# Refining a minibinder against ManO

The target is ManO, a regulator of the mannose operon from Bacilli. The sequence used here may cover just one domain of the protein.

Target sequence: MRTILATNNSEIFYETKGTAYLGVVENGKIILGDAGFEFEYKNPRRGQNIFFTWSSIKSAEVDVSISGKLGQQFSLILDTQAKVRFSSKDSGSILKKVAEYVGKENIVRAPSLLDPFRRAFKK

The site centers on a short helix near the target's C-terminus, which includes L114, P116, F117, R118, R119, A120 and F121. Loop residues P111, S112 and L113 lead into it, and a separate loop contributes S65, I66 and S67.

Starting binder, 92 residues: SSPEERRDFLRALRDLIADFRRLYRARRGEIEAHGIDEEEAEAFAARLSRDLRALSPEDQVFLAKMMKKMAKRSVEEKLPFFLDLYNYLASQ

The predicted pose of the binder on its target:
Amino acid sequence: MRTILATNNSEIFYETKGTAYLGVVENGKIILGDAGFEFEYKNPRRGQNIFFTWSSIKSAEVDVSISGKLGQQFSLILDTQAKVRFSSKDSGSILKKVAEYVGKENIVRAPSLLDPFRRAFKK
Amino acid sequence: SSPEERRDFLRALRDLIADFRRLYRARRGEIEAHGIDEEEAEAFAARLSRDLRALSPEDQVFLAKMMKKMAKRSVEEKLPFFLDLYNYLASQ
């Protein structure tokens, strides 16, 4: 029996299908629990779970279309300033839970190439 | 998006890039004062074209409208707009 633990959360509050962008596209599961934000690879041979404690996450950025529609992609901004990108069709539910830990004021619209256009036309 | 919308976007983008190049020639001193020499201006134009082509079809449809409106603006309105675009891309 191996003693290597696959999870860092002792209680899971929310989980859903998701994708991580780690140099290559990795499909798997996003797990939100008592201790943090966790990504589990669909194929466990690709790697051990990626885990960020809630305290290590300073903010999140979500992609928003020019019409204001919430996108599926978002990034976690860590205390190290590192940015890790994910996507999920349930991005809204994920970010709502993340906001409970990092503060809703720290969930912001990602900077976009569209921003100069919005500023020029007040949209 | 339809093929017509795609062609419309590409035309508007071509015209936007041409507008920037005309603006650079007309206001070279002002643009260079912001640290944008001719080589950097060409690199910016190429990157702007590439990045706008990579946007979703939905965003491209909306953007084509905005690019057409920007084409009708004065040189004085276009200059700060292109500097804003440049600053965004430089920060990425």
């Amino acid at each position: 029996m191996r003693t290597i633990l696959a999870t860092n959360n002792s209680e899971i509050f929310y989980e859903t299908k998701g994708t991580a962008y780690l140099g290559v596209v990795e499909n798997g599961k996003i797990i939100l629990g008592d201790a943090g934000f966790e990504f589990e690879y669909k194929n466990p041979r690709r790697g051990q779970n990626i885990f960020f404690t809630w305290s290590s996450i300073k903010s999140a950025e979500v992609d928003v279309s020019i019409s204001g529609k919430l996108g599926q992609q978002f990034s976690l901004i860590l205390d190290t300033q590192a940015k890790v990108r994910f996507s999920s069709k349930d991005s809204g539910s994920i970010l709502k839970k993340v906001a409970e830990y990092v503060g809703k004021e720290n969930i912001v619209r990602a900077p976009s190439l569209l921003d100069p256009f919005r500023r020029a036309f007040k949209k | 998006s339809s093929p017509e919308e795609r062609r419309d976007f590409l035309r508007a983008l071509r015209d936007l890039i041409a507008d920037f190049r005309r603006l650079y020639r007309a206001r070279r001193g002002e643009i260079e004062a912001h640290g944008i020499d001719e080589e950097e201006a060409e690199a910016f134009a190429a990157r702007l074209s590439r990045d706008l082509r990579a946007l979703s079809p939905e965003d491209q449809v909306f953007l084509a409208k905005m690019m057409k409106k920007m084409a009708k603006r004065s040189v004085e309105e276009k200059l700060p707009f292109f500097l804003d675009l440049y600053n965004y891309l430089a920060s990425q």

The binder meets this largely hydrophobic surface with its third, fourth and fifth helices. Each candidate is built from the best design so far, called the template, and compared with it. All structures and outcomes are computer predictions, not laboratory measurements.

## F to V at position 81

In the binder's fifth helix, F81 rests against target P116, F117 and A120. Changing it to V is predicted to weaken binding. Valine only grazes target A120 and is probably too short to reach the other two. The starting design remains the template.

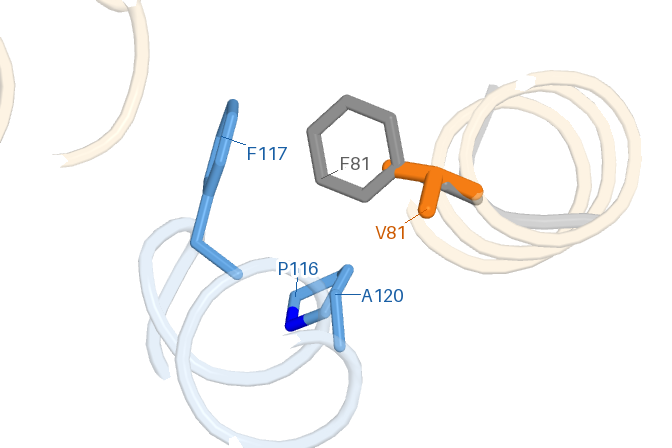
F to V at position 81 near target P116, F117 and A120, with the old side chain gray, the new one orange and target residues blue. The close-ups each come from a single predicted structure, whose polar contacts are dashed; a bond that most other predictions lack is treated as absent in the text.

## M to W at position 70

Binder M70, in the fourth helix, touches target F121. The W variant is a worse predicted binder than the template and is dropped. Tryptophan touches the same residue, so its bulk gains no new partner. The rigid ring may fit less comfortably than flexible methionine.

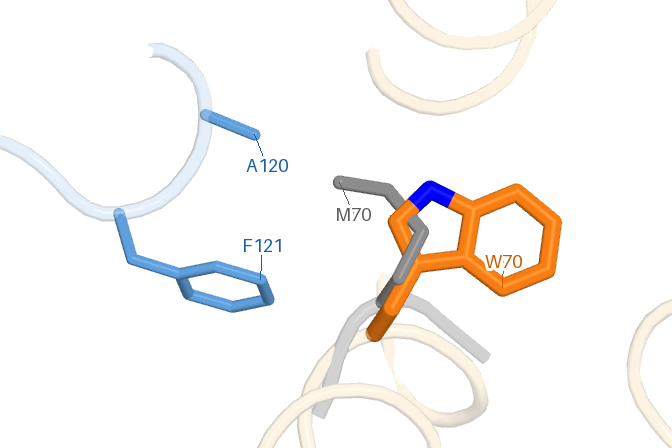
M to W at position 70, beside target A120 and F121.

## L to R at position 48, L to F at position 52

In the binder's third helix, L48 brushes target L113, while L52 contacts target L113 and F117. This candidate is modelled as a looser binder and is set aside. F52 keeps both partners, but R48 finds no stable one. A charge beside a hydrophobic patch could be costly, as could the stiff ring.

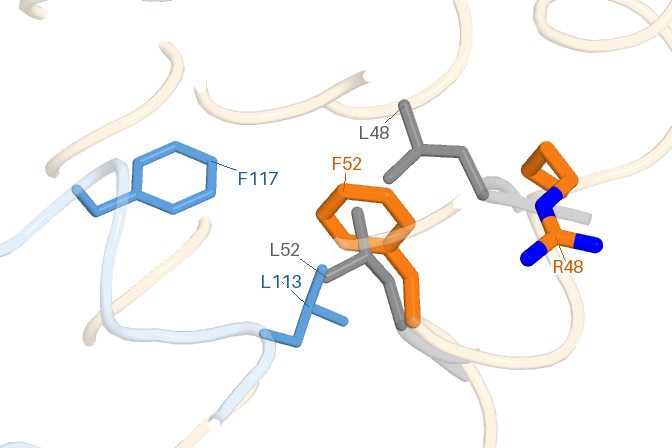
L to R at position 48 and L to F at position 52, near target L113 and F117.

## L to M at position 52, L to V at position 85

Binder L52 lies against target L113 and F117, and binder L85, in the fifth helix, against target P116. After both changes, the binder is expected to hold the target more tightly, and it becomes the template.

M52 and V85 keep the same partners. Binder E58 gains contact with target I66, while a few contacts elsewhere disappear. A flexible methionine and a smaller valine may let the helices settle better, but the contacts offer no clear explanation, and neither change can be credited alone.

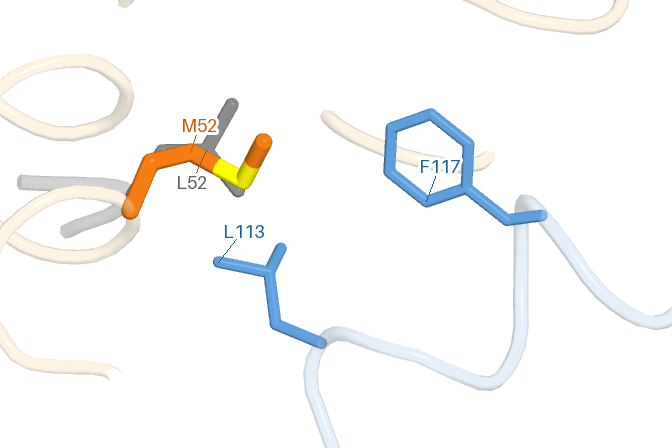
L to M at position 52, with target L113 and F117.

## D to Y at position 51

Binder D51, in the third helix, makes only glancing contact with target L113. With Y here, the candidate ranks far below the template in predicted binding and is discarded. It cannot be placed reliably on the target, so no contacts are available to explain the loss.

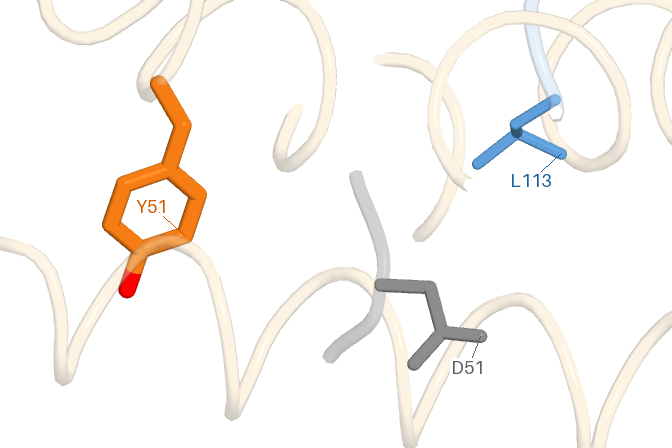
D to Y at position 51 near target L113, with the designs superimposed.

## K to S at position 69, F to Q at position 81

Binder K69, in the fourth helix, leans on target F121, and binder F81 covers target P116 and F117. Together, these changes are predicted to weaken binding greatly, and neither is kept. S69 still touches target F121, but Q81 trades both partners for target A120. A polar amide probably covers these nonpolar rings poorly, though the shorter serine may also contribute.

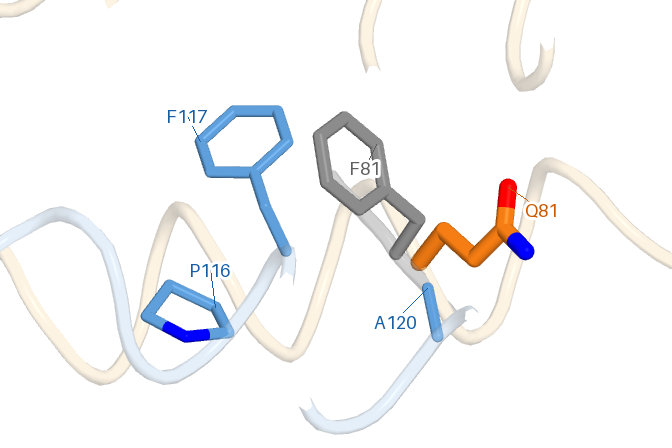
F to Q at position 81, near target P116, F117 and A120.

## D to Y at position 59, F to L at position 81

Binder D59, in the fourth helix, hydrogen-bonds to the backbone of target I66 and touches target L114. Binder F81 meets target P116 and F117. The variant is about as good a predicted binder as the template, which stays in place.

Y59 bonds to the backbone of target V64 instead and contacts target I66 and L114. L81 keeps both partners, unlike valine or glutamine. This suggests that position 81 needs hydrophobic reach more than aromaticity, although the two changes could offset each other.

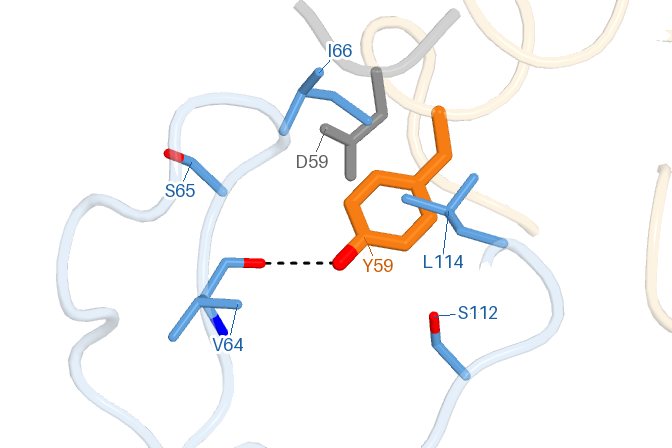
D to Y at position 59, with target V64, S65, I66, S112 and L114.

## M to F at position 52, E to L at position 58

Binder M52 contacts target L113 and F117. Binder E58, in the fourth helix, touches target I66 and hydrogen-bonds to target S67. The resulting binder is computed to be looser and is not retained.

F52 keeps its partners, but L58 has no lasting target contact, and binder D59 and L63 lose target L114. Leucine cannot replace the glutamate's hydrogen bond, which may matter, though the ring at position 52 could share responsibility.

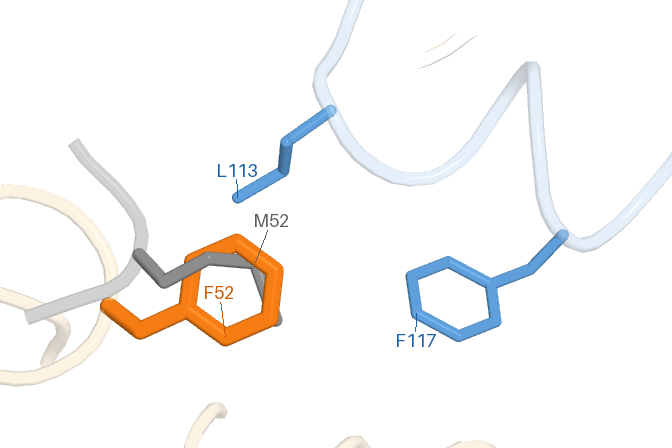
M to F at position 52, against target L113 and F117.

## F to L at position 62

Binder F62, in the fourth helix, sits against target I66. After the change to L, the predicted grip is looser, so the template stands. Leucine touches target I66 and S67, but binder E58 loses target I66 and binder D59 loses target L114. The smaller side chain may fill the space between the target's loop and helix less well.

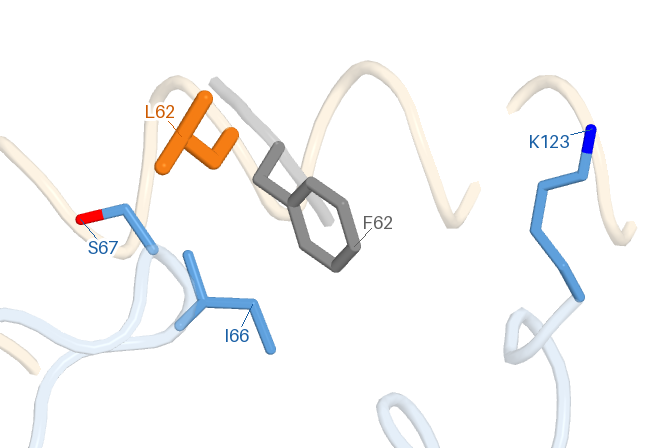
F to L at position 62, near target I66, S67 and K123.

## D to E at position 59

Binder D59 bonds to the backbone of target I66 and contacts target L114. With E, the candidate likely ranks alongside the template, which is retained. The longer side chain touches both residues but loses the hydrogen bond, and binder E58 loses its bond to target S67. Added nonpolar contact, including binder F62 with target L114, may compensate.

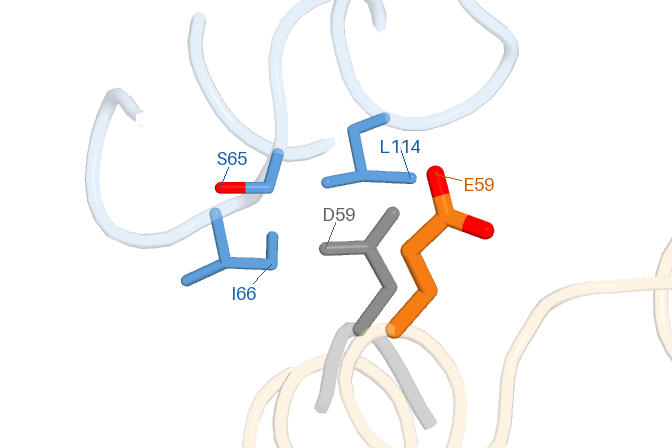
D to E at position 59, with target S65, I66 and L114.

## L to K at position 48, L to F at position 63

Binder L48 rests on target L113, and binder L63, in the fourth helix, on target L114 and F117. These changes are predicted to weaken binding sharply and are dropped. K48 only skims target L113, F63 loses target L114, and binder M52 loses target F117. The new charge, the larger ring or both may disturb the hydrophobic center.

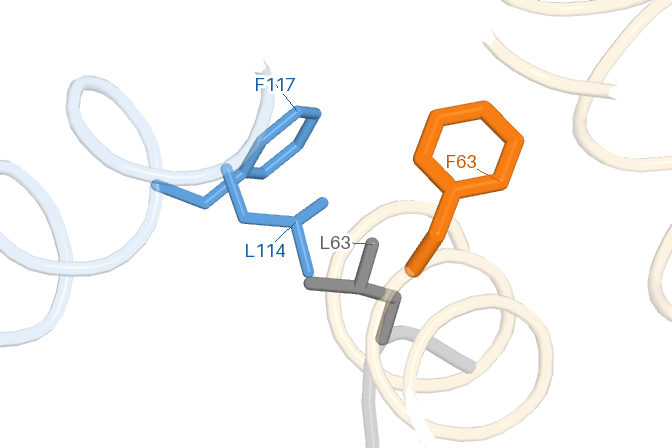
L to F at position 63, beside target L114 and F117.

## F to W at position 62

Binder F62 has target I66 as its partner. The W variant is a better predicted binder and becomes the template.

Tryptophan keeps target I66 and also reaches target L114, F117 and R118, while binder E58 gains a hydrogen bond to target S65. The double ring appears to bridge the target's loop and helix. Leucine, phenylalanine and tryptophan rank in order of size here, suggesting a space that rewards filling.

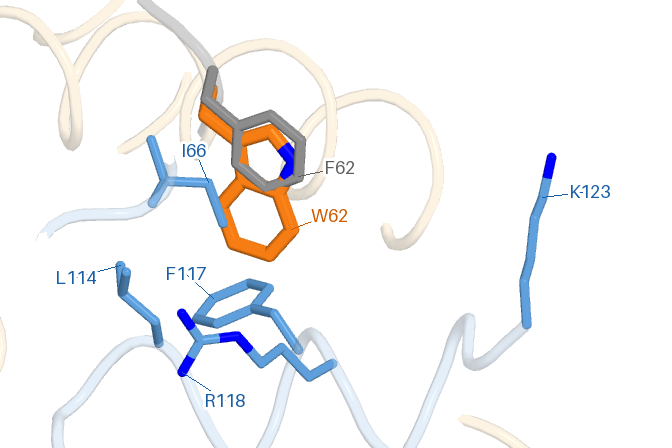
F to W at position 62, among target I66, L114, F117, R118 and K123.

## L to D at position 48, E to Q at position 58

Binder L48 contacts target L113, while binder E58 hydrogen-bonds to target S65 and S67 and touches target I66. This candidate is modelled as a far looser binder, with no dependable placement, and is discarded. As with arginine and lysine, a charge at position 48 may be unwelcome, but each came with another change. Here, glutamine could also weaken the bonds to the serines.

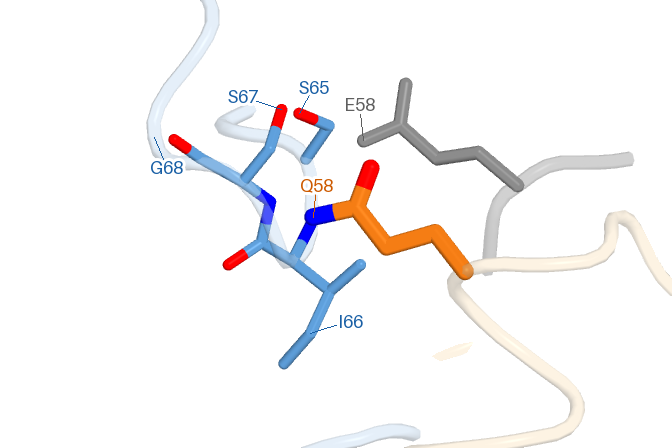
E to Q at position 58 near target S65, I66, S67 and G68, with the designs superimposed.

## L to Y at position 55, Y to F at position 88

Binder L55, in a loop, lightly touches target L113 and L114. Binder Y88, in the fifth helix, lies along target P111, S112 and L113. After these changes, the binder is expected to hold on more tightly, and both enter the template.

Y55 settles against target S112, L113 and L114 and hydrogen-bonds to the backbone of L113. F88 keeps all three partners without its hydroxyl. The new tyrosine's reach is a plausible source of the gain, but neither change is tested alone.

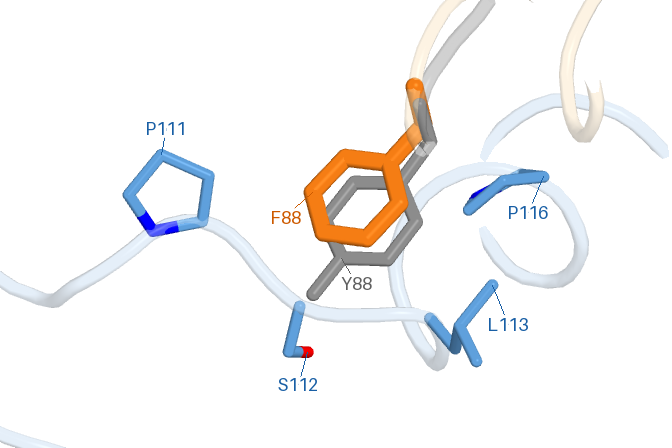
Y to F at position 88, with target P111, S112, L113 and P116.

## L to F at position 63, F to S at position 81

Binder L63 contacts target L114 and F117, and binder F81 contacts target P116 and F117. The candidate ranks far below the template in predicted binding and is not kept. Its position on the target is uncertain. Crowding one side of target F117 while uncovering another could be responsible.

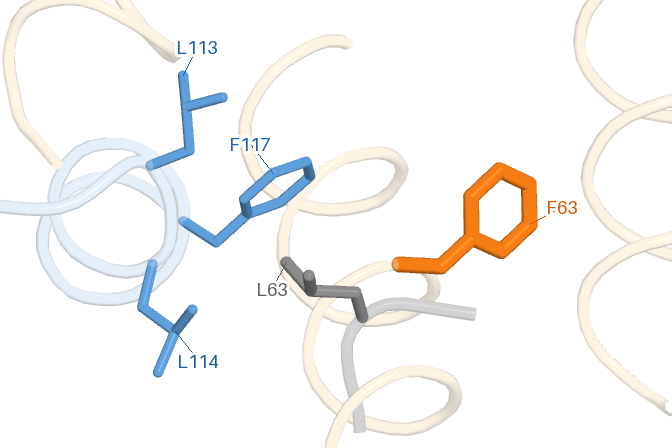
L to F at position 63 near target L113, L114 and F117, with the designs superimposed.

## V to P at position 85

Binder V85 touches target P116. Changing it to P is predicted to weaken binding severely, so valine stays. No reliable complex emerges. Proline lacks the backbone NH needed for helical hydrogen bonding and probably distorts the fifth helix.

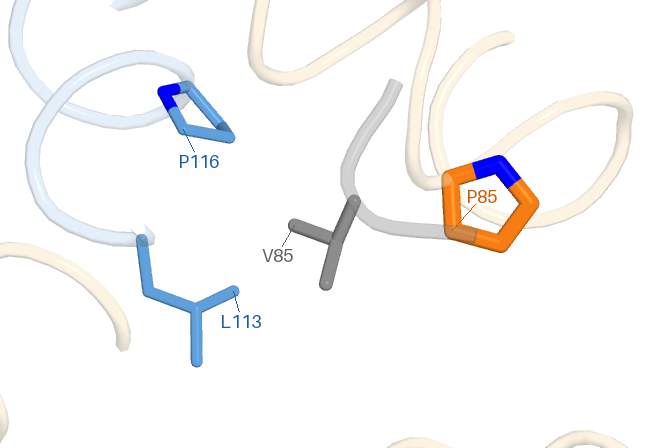
V to P at position 85 near target L113 and P116, with the designs superimposed.

## L to Y at position 16, D to L at position 84

Binder L16, in the first helix, just reaches target F117. Binder D84, in the fifth, touches target P116 and forms a salt bridge with target R119. The variant is a worse predicted binder and is set aside.

Y16 makes fuller contact with target F117, but L84 loses the salt bridge and only brushes target P116. Binder Y55 also loses target L114. The missing charge pair may outweigh any benefit from the tyrosine.

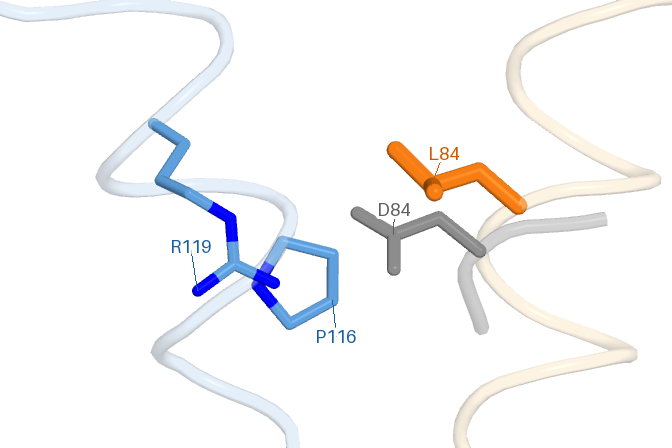
D to L at position 84, beside target P116 and R119.

## M to S at position 52, M to Y at position 66

Binder M52 contacts target L113 and F117, and binder M66, in the fourth helix, spans target F117 and F121. The resulting binder is computed to be much looser and is dropped. It docks differently, with S52 making no steady contact and Y66 keeping only target F121. Losing two flexible contacts with target F117 probably unsettles the fit.

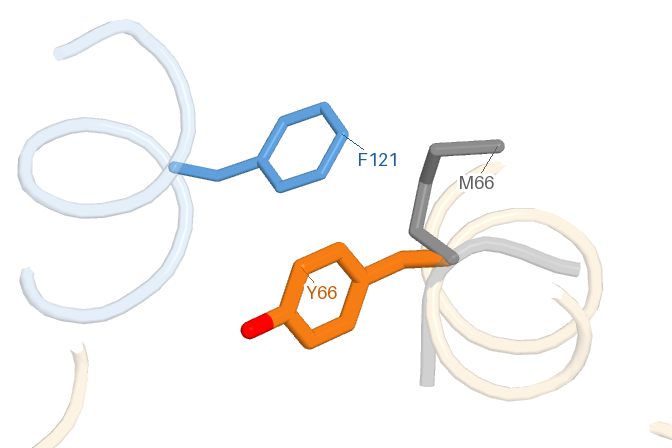
M to Y at position 66 near target F121, with the designs superimposed.

## D to L at position 59, M to Y at position 66

Binder D59 bonds to the backbone of target I66 and touches target L114, while binder M66 meets target F117 and F121. After these changes, the predicted hold is far looser, and the template stands. No trustworthy arrangement is found. Position 59 accepts tyrosine and glutamate in other candidates, so suspicion falls on Y66, though leucine's lack of a polar group could also matter.

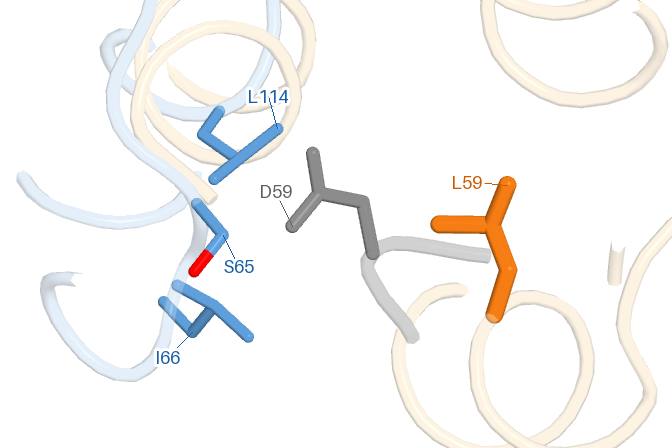
D to L at position 59 near target S65, I66 and L114, with the designs superimposed.

## The resulting design

The best design carries L to M at position 52, L to Y at position 55, F to W at position 62, L to V at position 85 and Y to F at position 88. Its predicted binding is far better than that of the starting design, and its interface is modelled with confidence.

Final sequence: SSPEERRDFLRALRDLIADFRRLYRARRGEIEAHGIDEEEAEAFAARLSRDMRAYSPEDQVWLAKMMKKMAKRSVEEKLPFFLDVYNFLASQ

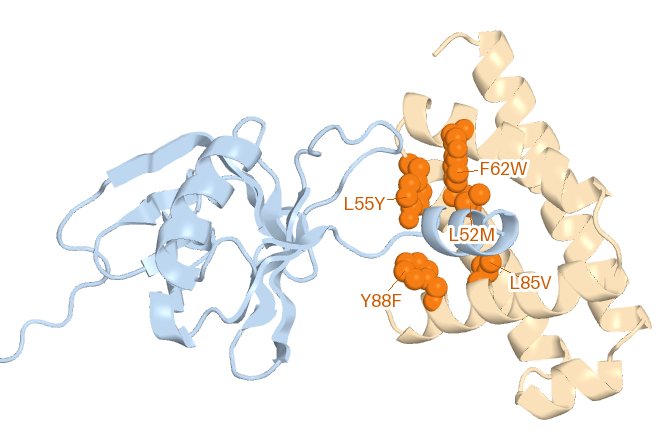
The final complex, with the target pale blue, the binder pale orange and side chains that differ from the start as orange spheres.

## What ManO wants from a binder

The predictions favor a fitted hydrophobic surface around target L113, L114, P116, F117 and F121. On the binder, this means flexible methionines at positions 52, 66 and 70, leucines at 48 and 63, phenylalanine or perhaps leucine at 81, and a compact valine at 85. Large rings suit places where they reach several partners: W62 between the target's loop and helix, and Y55 and F88 around target L113.

At the edges, the predictions favor acidic side chains, with binder E58 bonding to target S65 and S67, and binder D84 pairing with target R119. Position 59 appears more tolerant.

They disfavor tyrosine at binder position 51, tryptophan at 70, valine at 81, leucine at 62 and proline at 85. Charges at 48, polar residues at 81 and rings at 52, 63 or 66 also look risky, although that evidence comes only from paired changes.